Mutating a minibinder against a Hyphomicrobiales helix-turn-helix protein

The target was a helix-turn-helix domain-containing protein from Hyphomicrobiales.

Target sequence: MTIDIDDMLGMAPAKKRRKARSSRGPLHDLLTQALPDFMHARDGVCDLDRLAEKLDMTRQGVYKWFKPGRANRIPAKQVEEIVKLSANQRKRGREFVPATREDFWQFLS

Starting binder sequence: SSRRERREDRRFERDLARAERAVRRFARENPDVLRELKRRGGDPRAILRELLERIKRGEGRRDPPRGVTAEMIDDFIIVVENA

Backbone model:
Amino acid sequence: MTIDIDDMLGMAPAKKRRKARSSRGPLHDLLTQALPDFMHARDGVCDLDRLAEKLDMTRQGVYKWFKPGRANRIPAKQVEEIVKLSANQRKRGREFVPATREDFWQFLS
Amino acid sequence: SSRRERREDRRFERDLARAERAVRRFARENPDVLRELKRRGGDPRAILRELLERIKRGEGRRDPPRGVTAEMIDDFIIVVENA
């Protein structure tokens, strides 16, 4: 399902690319920093749909990491997979540092 | 991924579609609310978030559509905020 917020609100599409939000929360921000190959070209943040596909997970499986009551909690197995993905990223900016398991400590379930 | 997970994901997608229809209906039925939120200058995601919160609270000129639950709205909010 593709969500078109401007259409739902009866608003004209932005004439130019929208500025990326400065933050979408600590877990999303960490994923964005860790996985530059998975960024949305338009928004500059991690594309959770592409990540779900790469991890062989459903969309629900990934988006539930962000639900209240389960917020910022990822199973250790998935953290290990994300760490491996980060180590193999190809789109590395000047400041890119591969994520480690320790970066995810506060998000472990 | 199990057969159960795939069934849950299909339901998740259907619930998102239902929530989208509910917010579109709410916007049509409550143009004064939408107009006021636009006038405050909020970005589109913040406006949509507030409309969804109002639907959860039962606000609006008409009763919400049958079968639209707070959980469905919460799931839609999560997708809107993180997509």

All structures and binding effects here were predicted by computation, and none was measured.

The first variant combined A17V and L34A, and if tested it would be expected to fall behind its parent, the starting binder. A17, in the binder's first helix, had only grazed target M1, while L34 in the second helix had rested against target L9. The variant could not be placed reliably on the target. Shortening the leucine plausibly removed useful hydrophobic packing, but the valine may have contributed too.

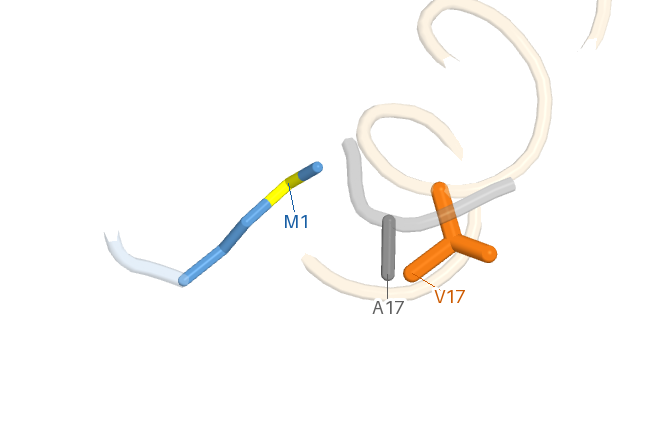
A17V beside target M1, with the old side chain in gray, the new one in orange and the target residue in blue. The close-ups each come from a single predicted structure, whose polar contacts are dashed; the text counts only contacts that most of the models share.

I78R was evaluated next, and this binder was predicted to bind far more weakly than the parent. In the fourth helix, I78 had lain against target F66 and K67. No dependable binding mode emerged with arginine, which probably made a poor partner for the aromatic ring and brought a positive charge close to the lysine.

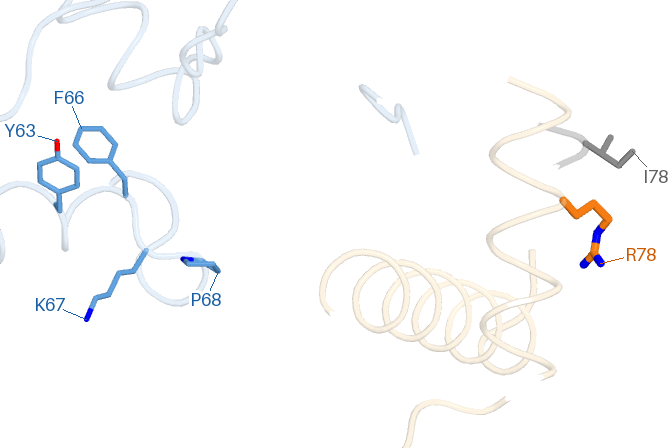
I78R with target Y63, F66, K67 and P68.

For F12V, the computed verdict was much worse binding. The phenylalanine, in the first helix, had packed against target Q60, and the valine variant had no trustworthy placement. Valine is shorter and less comfortable in a helix, so lost reach and a less stable helix were both reasonable explanations.

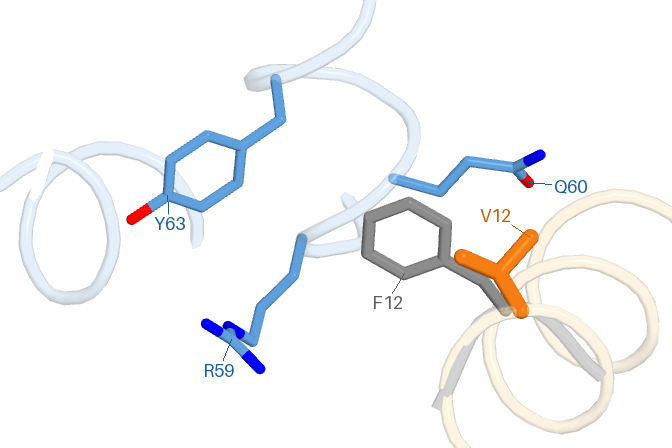
F12V overlaid on the parent's pose, near target R59, Q60 and Y63.

With D9R and E13L together, the modelled interaction was badly undermined. Both acids sat in the first helix, where D9 had touched target T58 and hydrogen bonded to the backbone of target R59 and Q60, and E13 had formed a salt bridge with that same R59. The new complex was too uncertain to interpret. Neither replacement could fill an acid's role as hydrogen bond acceptor, which likely mattered, though their separate costs were unknown.

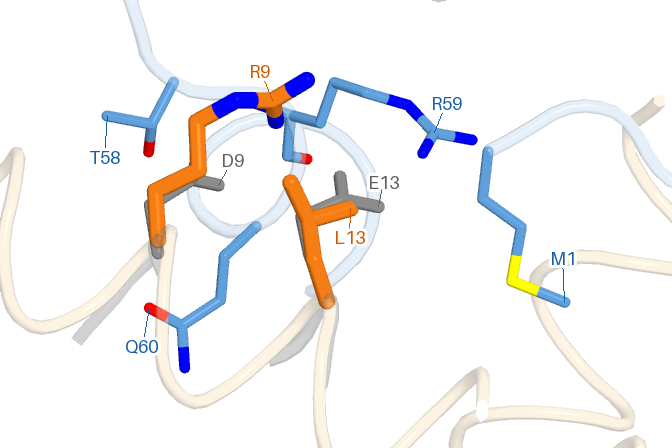
D9R and E13L overlaid on the parent's pose, with target M1, T58, R59 and Q60.

A variant carrying P44R and A83R was predicted to come out ahead of the parent. In the third helix, P44 had contacted only target M11. R44 kept that contact and added packing against target D6 and L9, a salt bridge with D6 and a hydrogen bond to the backbone of target A12. At the binder's C-terminus, A83 had made a backbone hydrogen bond to target R24, whereas R83 paired with target D49, despite lying near the positive target R59. Each arginine thus found an acid, a plausible source of the joint gain. This variant became the parent.

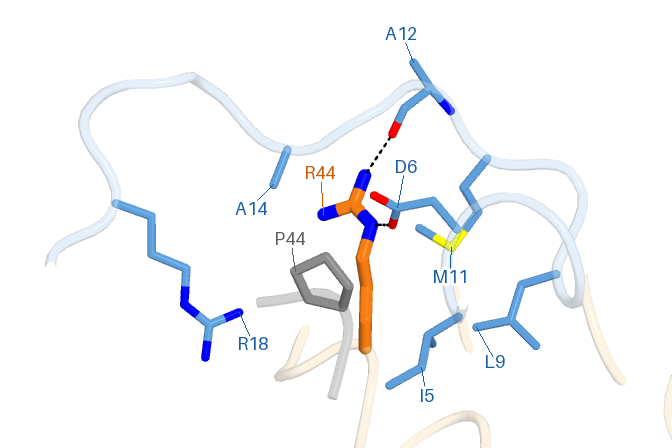
P44R among target I5, D6, L9, M11 and A12.

D75S and R83T were evaluated together, giving a binder expected to bind far more weakly than the new parent. D75, in the fourth helix, had no persistent target contact in that parent, while R83 had its salt bridge to target D49. The variant yielded no reliable complex. A short, neutral threonine could not preserve that bridge, making it the more obvious suspect, although an effect of the serine could not be excluded.

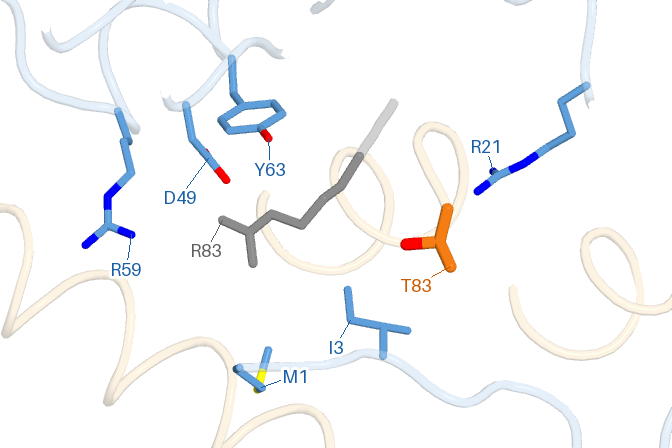
R83T overlaid on the parent's pose, with nearby target residues including D49, R59 and Y63.

The verdict on F76Y was a large drop in predicted binding. In the parent, this fourth-helix ring lay against target M8. The tyrosine contacted target M1 and I3 instead, and binder E13 lost its packing against target R59. The added hydroxyl may have been hard to accommodate among these nonpolar side chains, shifting the ring's fit.

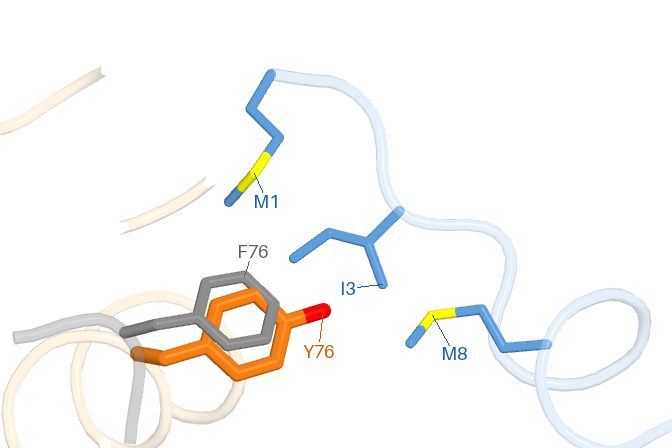
F76Y with target M1, I3 and M8.

D9Q on its own severely undermined the predicted interaction. The aspartate had sat against target T58 and hydrogen bonded to the backbone of target R59, at the start of a target helix. With glutamine, the binder's position was uncertain. Exposed backbone NH groups at a helix start suit a short, negative side chain, and the longer, neutral glutamine probably matched them poorly.

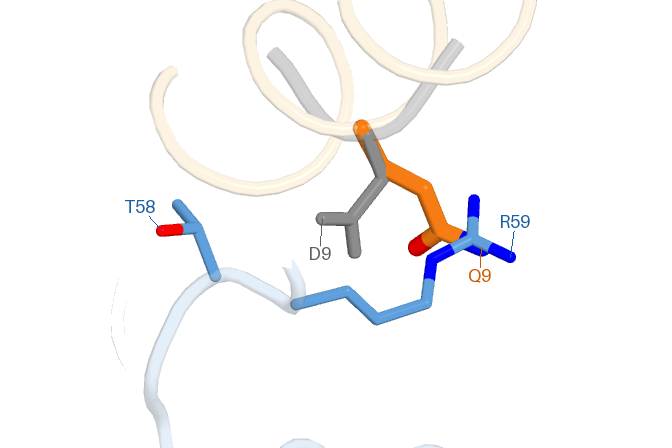
D9Q overlaid on the parent's pose, beside target T58 and R59.

If V79I were tested, it would be expected to trail the parent. The fourth-helix valine had fitted against target I3 and Y63, and isoleucine kept both while also reaching target R59. Elsewhere, binder V23 gained contact with target M8, but binder E13 and V80 lost their packing on target R59 and I3, respectively. The extra carbon may have crowded a site that was already well filled.

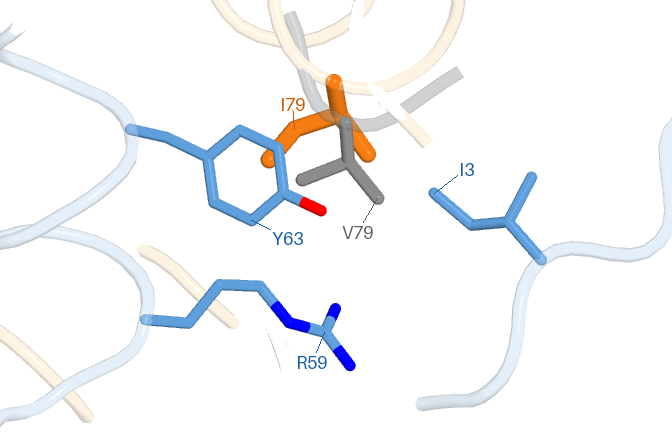
V79I with target I3, R59 and Y63.

R24W, in the first helix, was evaluated and gave much weaker predicted binding than the parent. Tryptophan lay against target D7 and M8 as arginine had, but the salt bridge to D7 disappeared. Binder V23, R44 and I47 picked up contacts with target M8, I5 and M11, respectively, while binder E13 and V80 lost packing on target R59 and I3. The added packing apparently could not make up for those losses and the missing charge pair.

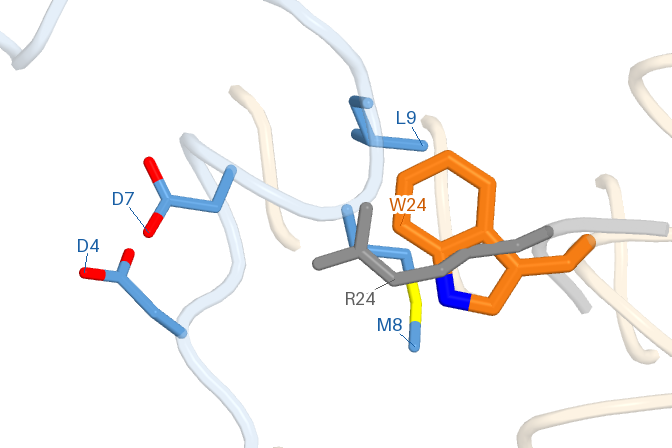
R24W with target D4, D7, M8 and L9.

For E71R, the verdict was sharply worsened binding in the model. Neither glutamate nor arginine held a steady target contact from this fourth-helix position, so the contacts did not explain the result. A longer-range effect of reversing the charge was one possibility.

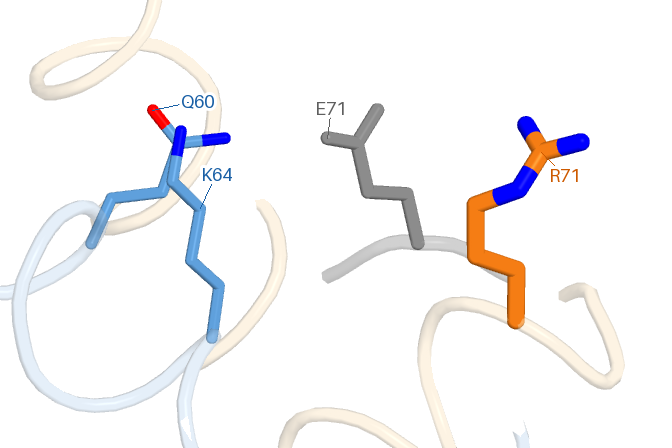
E71R with target Q60 and K64.

With V23A, the predicted interaction was reinforced. Both side chains merely brushed target M8 from the first helix. Elsewhere, binder L48 gained packing against target L9, and binder E13 came near the like-charged target D49. The direct contacts offered no explanation, though the smaller residue may have let neighboring hydrophobic groups settle better. V23A joined the two arginines in the parent.

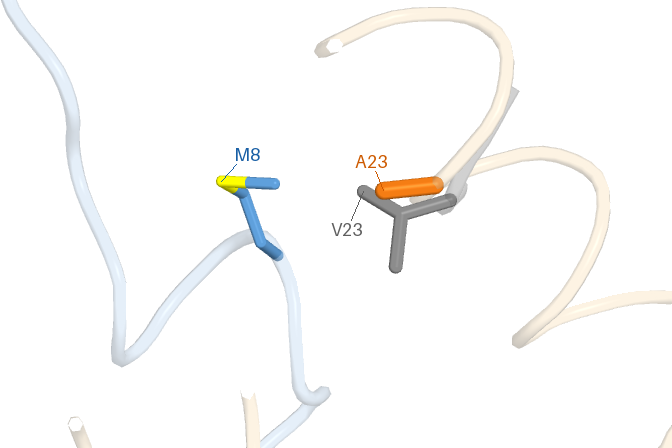
V23A beside target M8.

The reversion R83A was expected to finish far behind this parent if tested. R83 had a salt bridge with target D49 and both packed against and hydrogen bonded to target Y63. Alanine offered only a backbone hydrogen bond to target R24. The first helix also shifted its contacts, with binder E5 and E8 leaving target T58, D9 meeting it, and E13 and E20 engaging target M1. This single mutation showed that R83 mattered in its own right, presumably because its contacts outweighed repulsion from target R59.

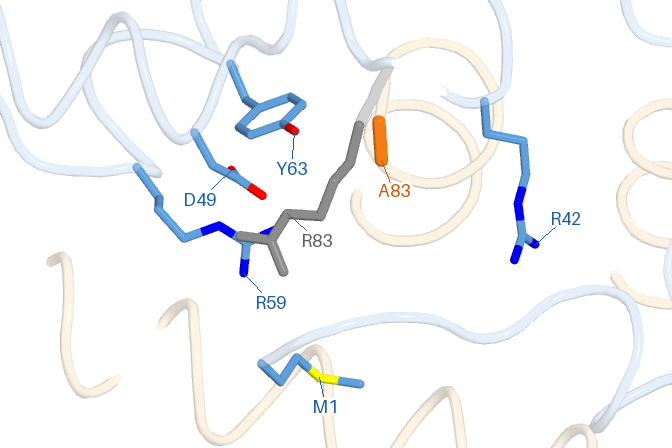
R83A with target M1, R42, D49, R59 and Y63.

V80M was evaluated, and this binder was predicted to bind more strongly than the parent. Methionine touched the same target residues from the fourth helix as valine had, I3 and I5. Around it, binder E13 gained a hydrogen bond to the backbone of target M1, D75 a salt bridge to target K67, and I78 packing against target F66, while N82 lost a hydrogen bond to target H28. The flexible, unbranched side chain may have allowed the helix to seat better. V80M was carried forward.

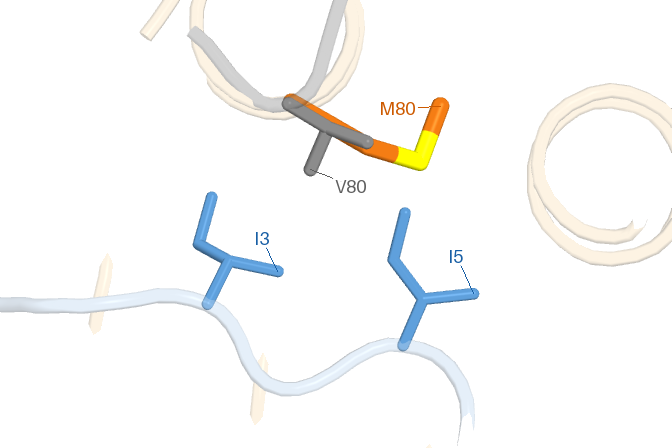
V80M with target I3 and I5.

The computed verdict for F76R was far worse binding. In this parent the ring contacted target M1, I3 and M8, and no credible complex was obtained with arginine. Burying a charge among those side chains would be costly, and together with F76Y this suggested that the site tolerated polar groups poorly.

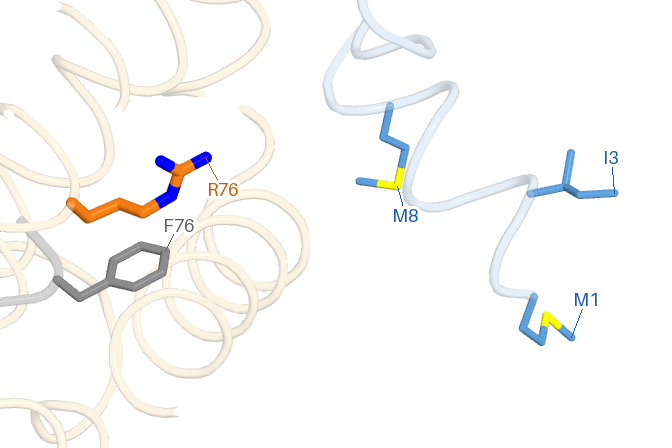
F76R with target M1, I3 and M8.

With the first-helix pair E5K and E20L, the modelled interaction was greatly weakened. K5 replaced a like-charge encounter with target D56 by a salt bridge and added contact with target M57, while L20 retained the glutamate's contacts with target M1 and M8. Binder E71 also gained a salt bridge to target K67. However, binder D9 lost its packing on target R59 and its hydrogen bond to that residue's backbone. That loss may have outweighed the new charge pairs, consistent with D9Q, but neither mutation could be blamed alone.

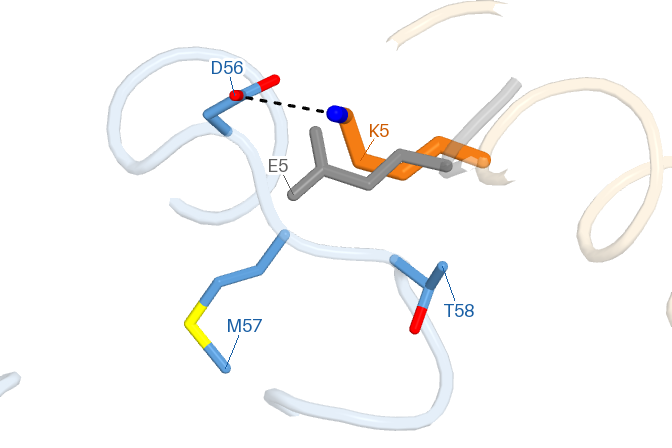
E5K with target D56, M57 and T58.

If R45K and M80F were tested together, they would be expected to land far behind the parent. In the third helix, K45 still touched target I5 and remained near the positive target R24, and F80 still contacted target I3 and I5. Farther away, binder E5 lost contact with target D56 and T58, while binder D9 gained contacts with target T58 and Q60. The local contacts did not account for the drop. A rigid ring might have fitted less well than methionine, but the lysine's effect was not separated.

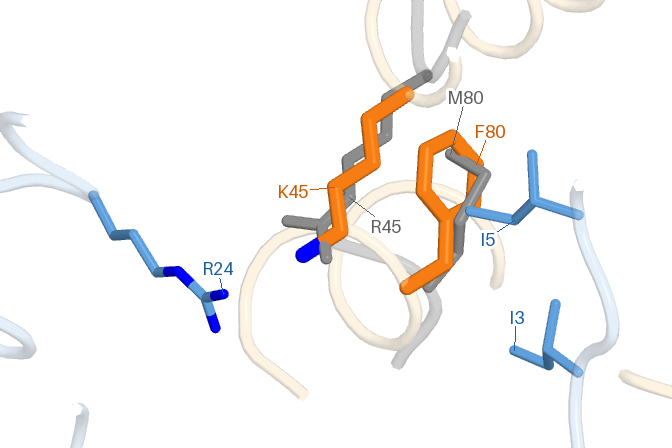
R45K and M80F with target I3, I5 and R24.

The best design overall carried V23A, P44R, V80M and A83R. It was predicted to bind far better than the starting binder, with a confidently modelled interface.

Final binder sequence: SSRRERREDRRFERDLARAERAARRFARENPDVLRELKRRGGDRRAILRELLERIKRGEGRRDPPRGVTAEMIDDFIIVMENR

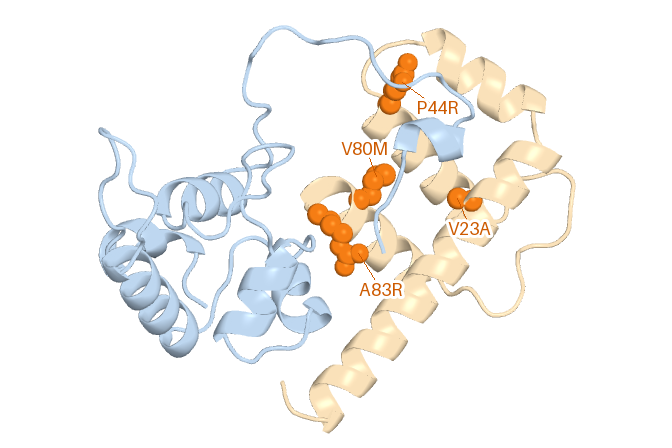
The whole final complex, with the target in pale blue, the binder in pale orange and side chains that differ from the start as orange spheres.

Taken together, the predictions favored a closely fitted hydrophobic surface against the target's N-terminal M1, I3, I5, M8 and L9. The binder supplied it through L16, L34, I47, L48, F76 and M80, with phenylalanine preferred at 76 and methionine over valine at 80. Binder F12, I78 and V79 covered a second patch around target Q60, Y63 and F66. Size mattered in both directions, since phenylalanine beat valine at 12, but valine beat isoleucine at 79 and alanine beat valine at 23.

Around that surface, the predictions favored specific polar partners on the binder: aspartate at 9 for the backbone of target R59, arginine at 24 for target D7, and arginine at 83 for target D49 and Y63. Binder E13 and R44 paired with target R59 and D6, although neither was tested alone. The things to avoid were polar groups at 76, arginine at 71 or 78, and giving up those established polar contacts, even when a variant offered extra packing or a new salt bridge in exchange.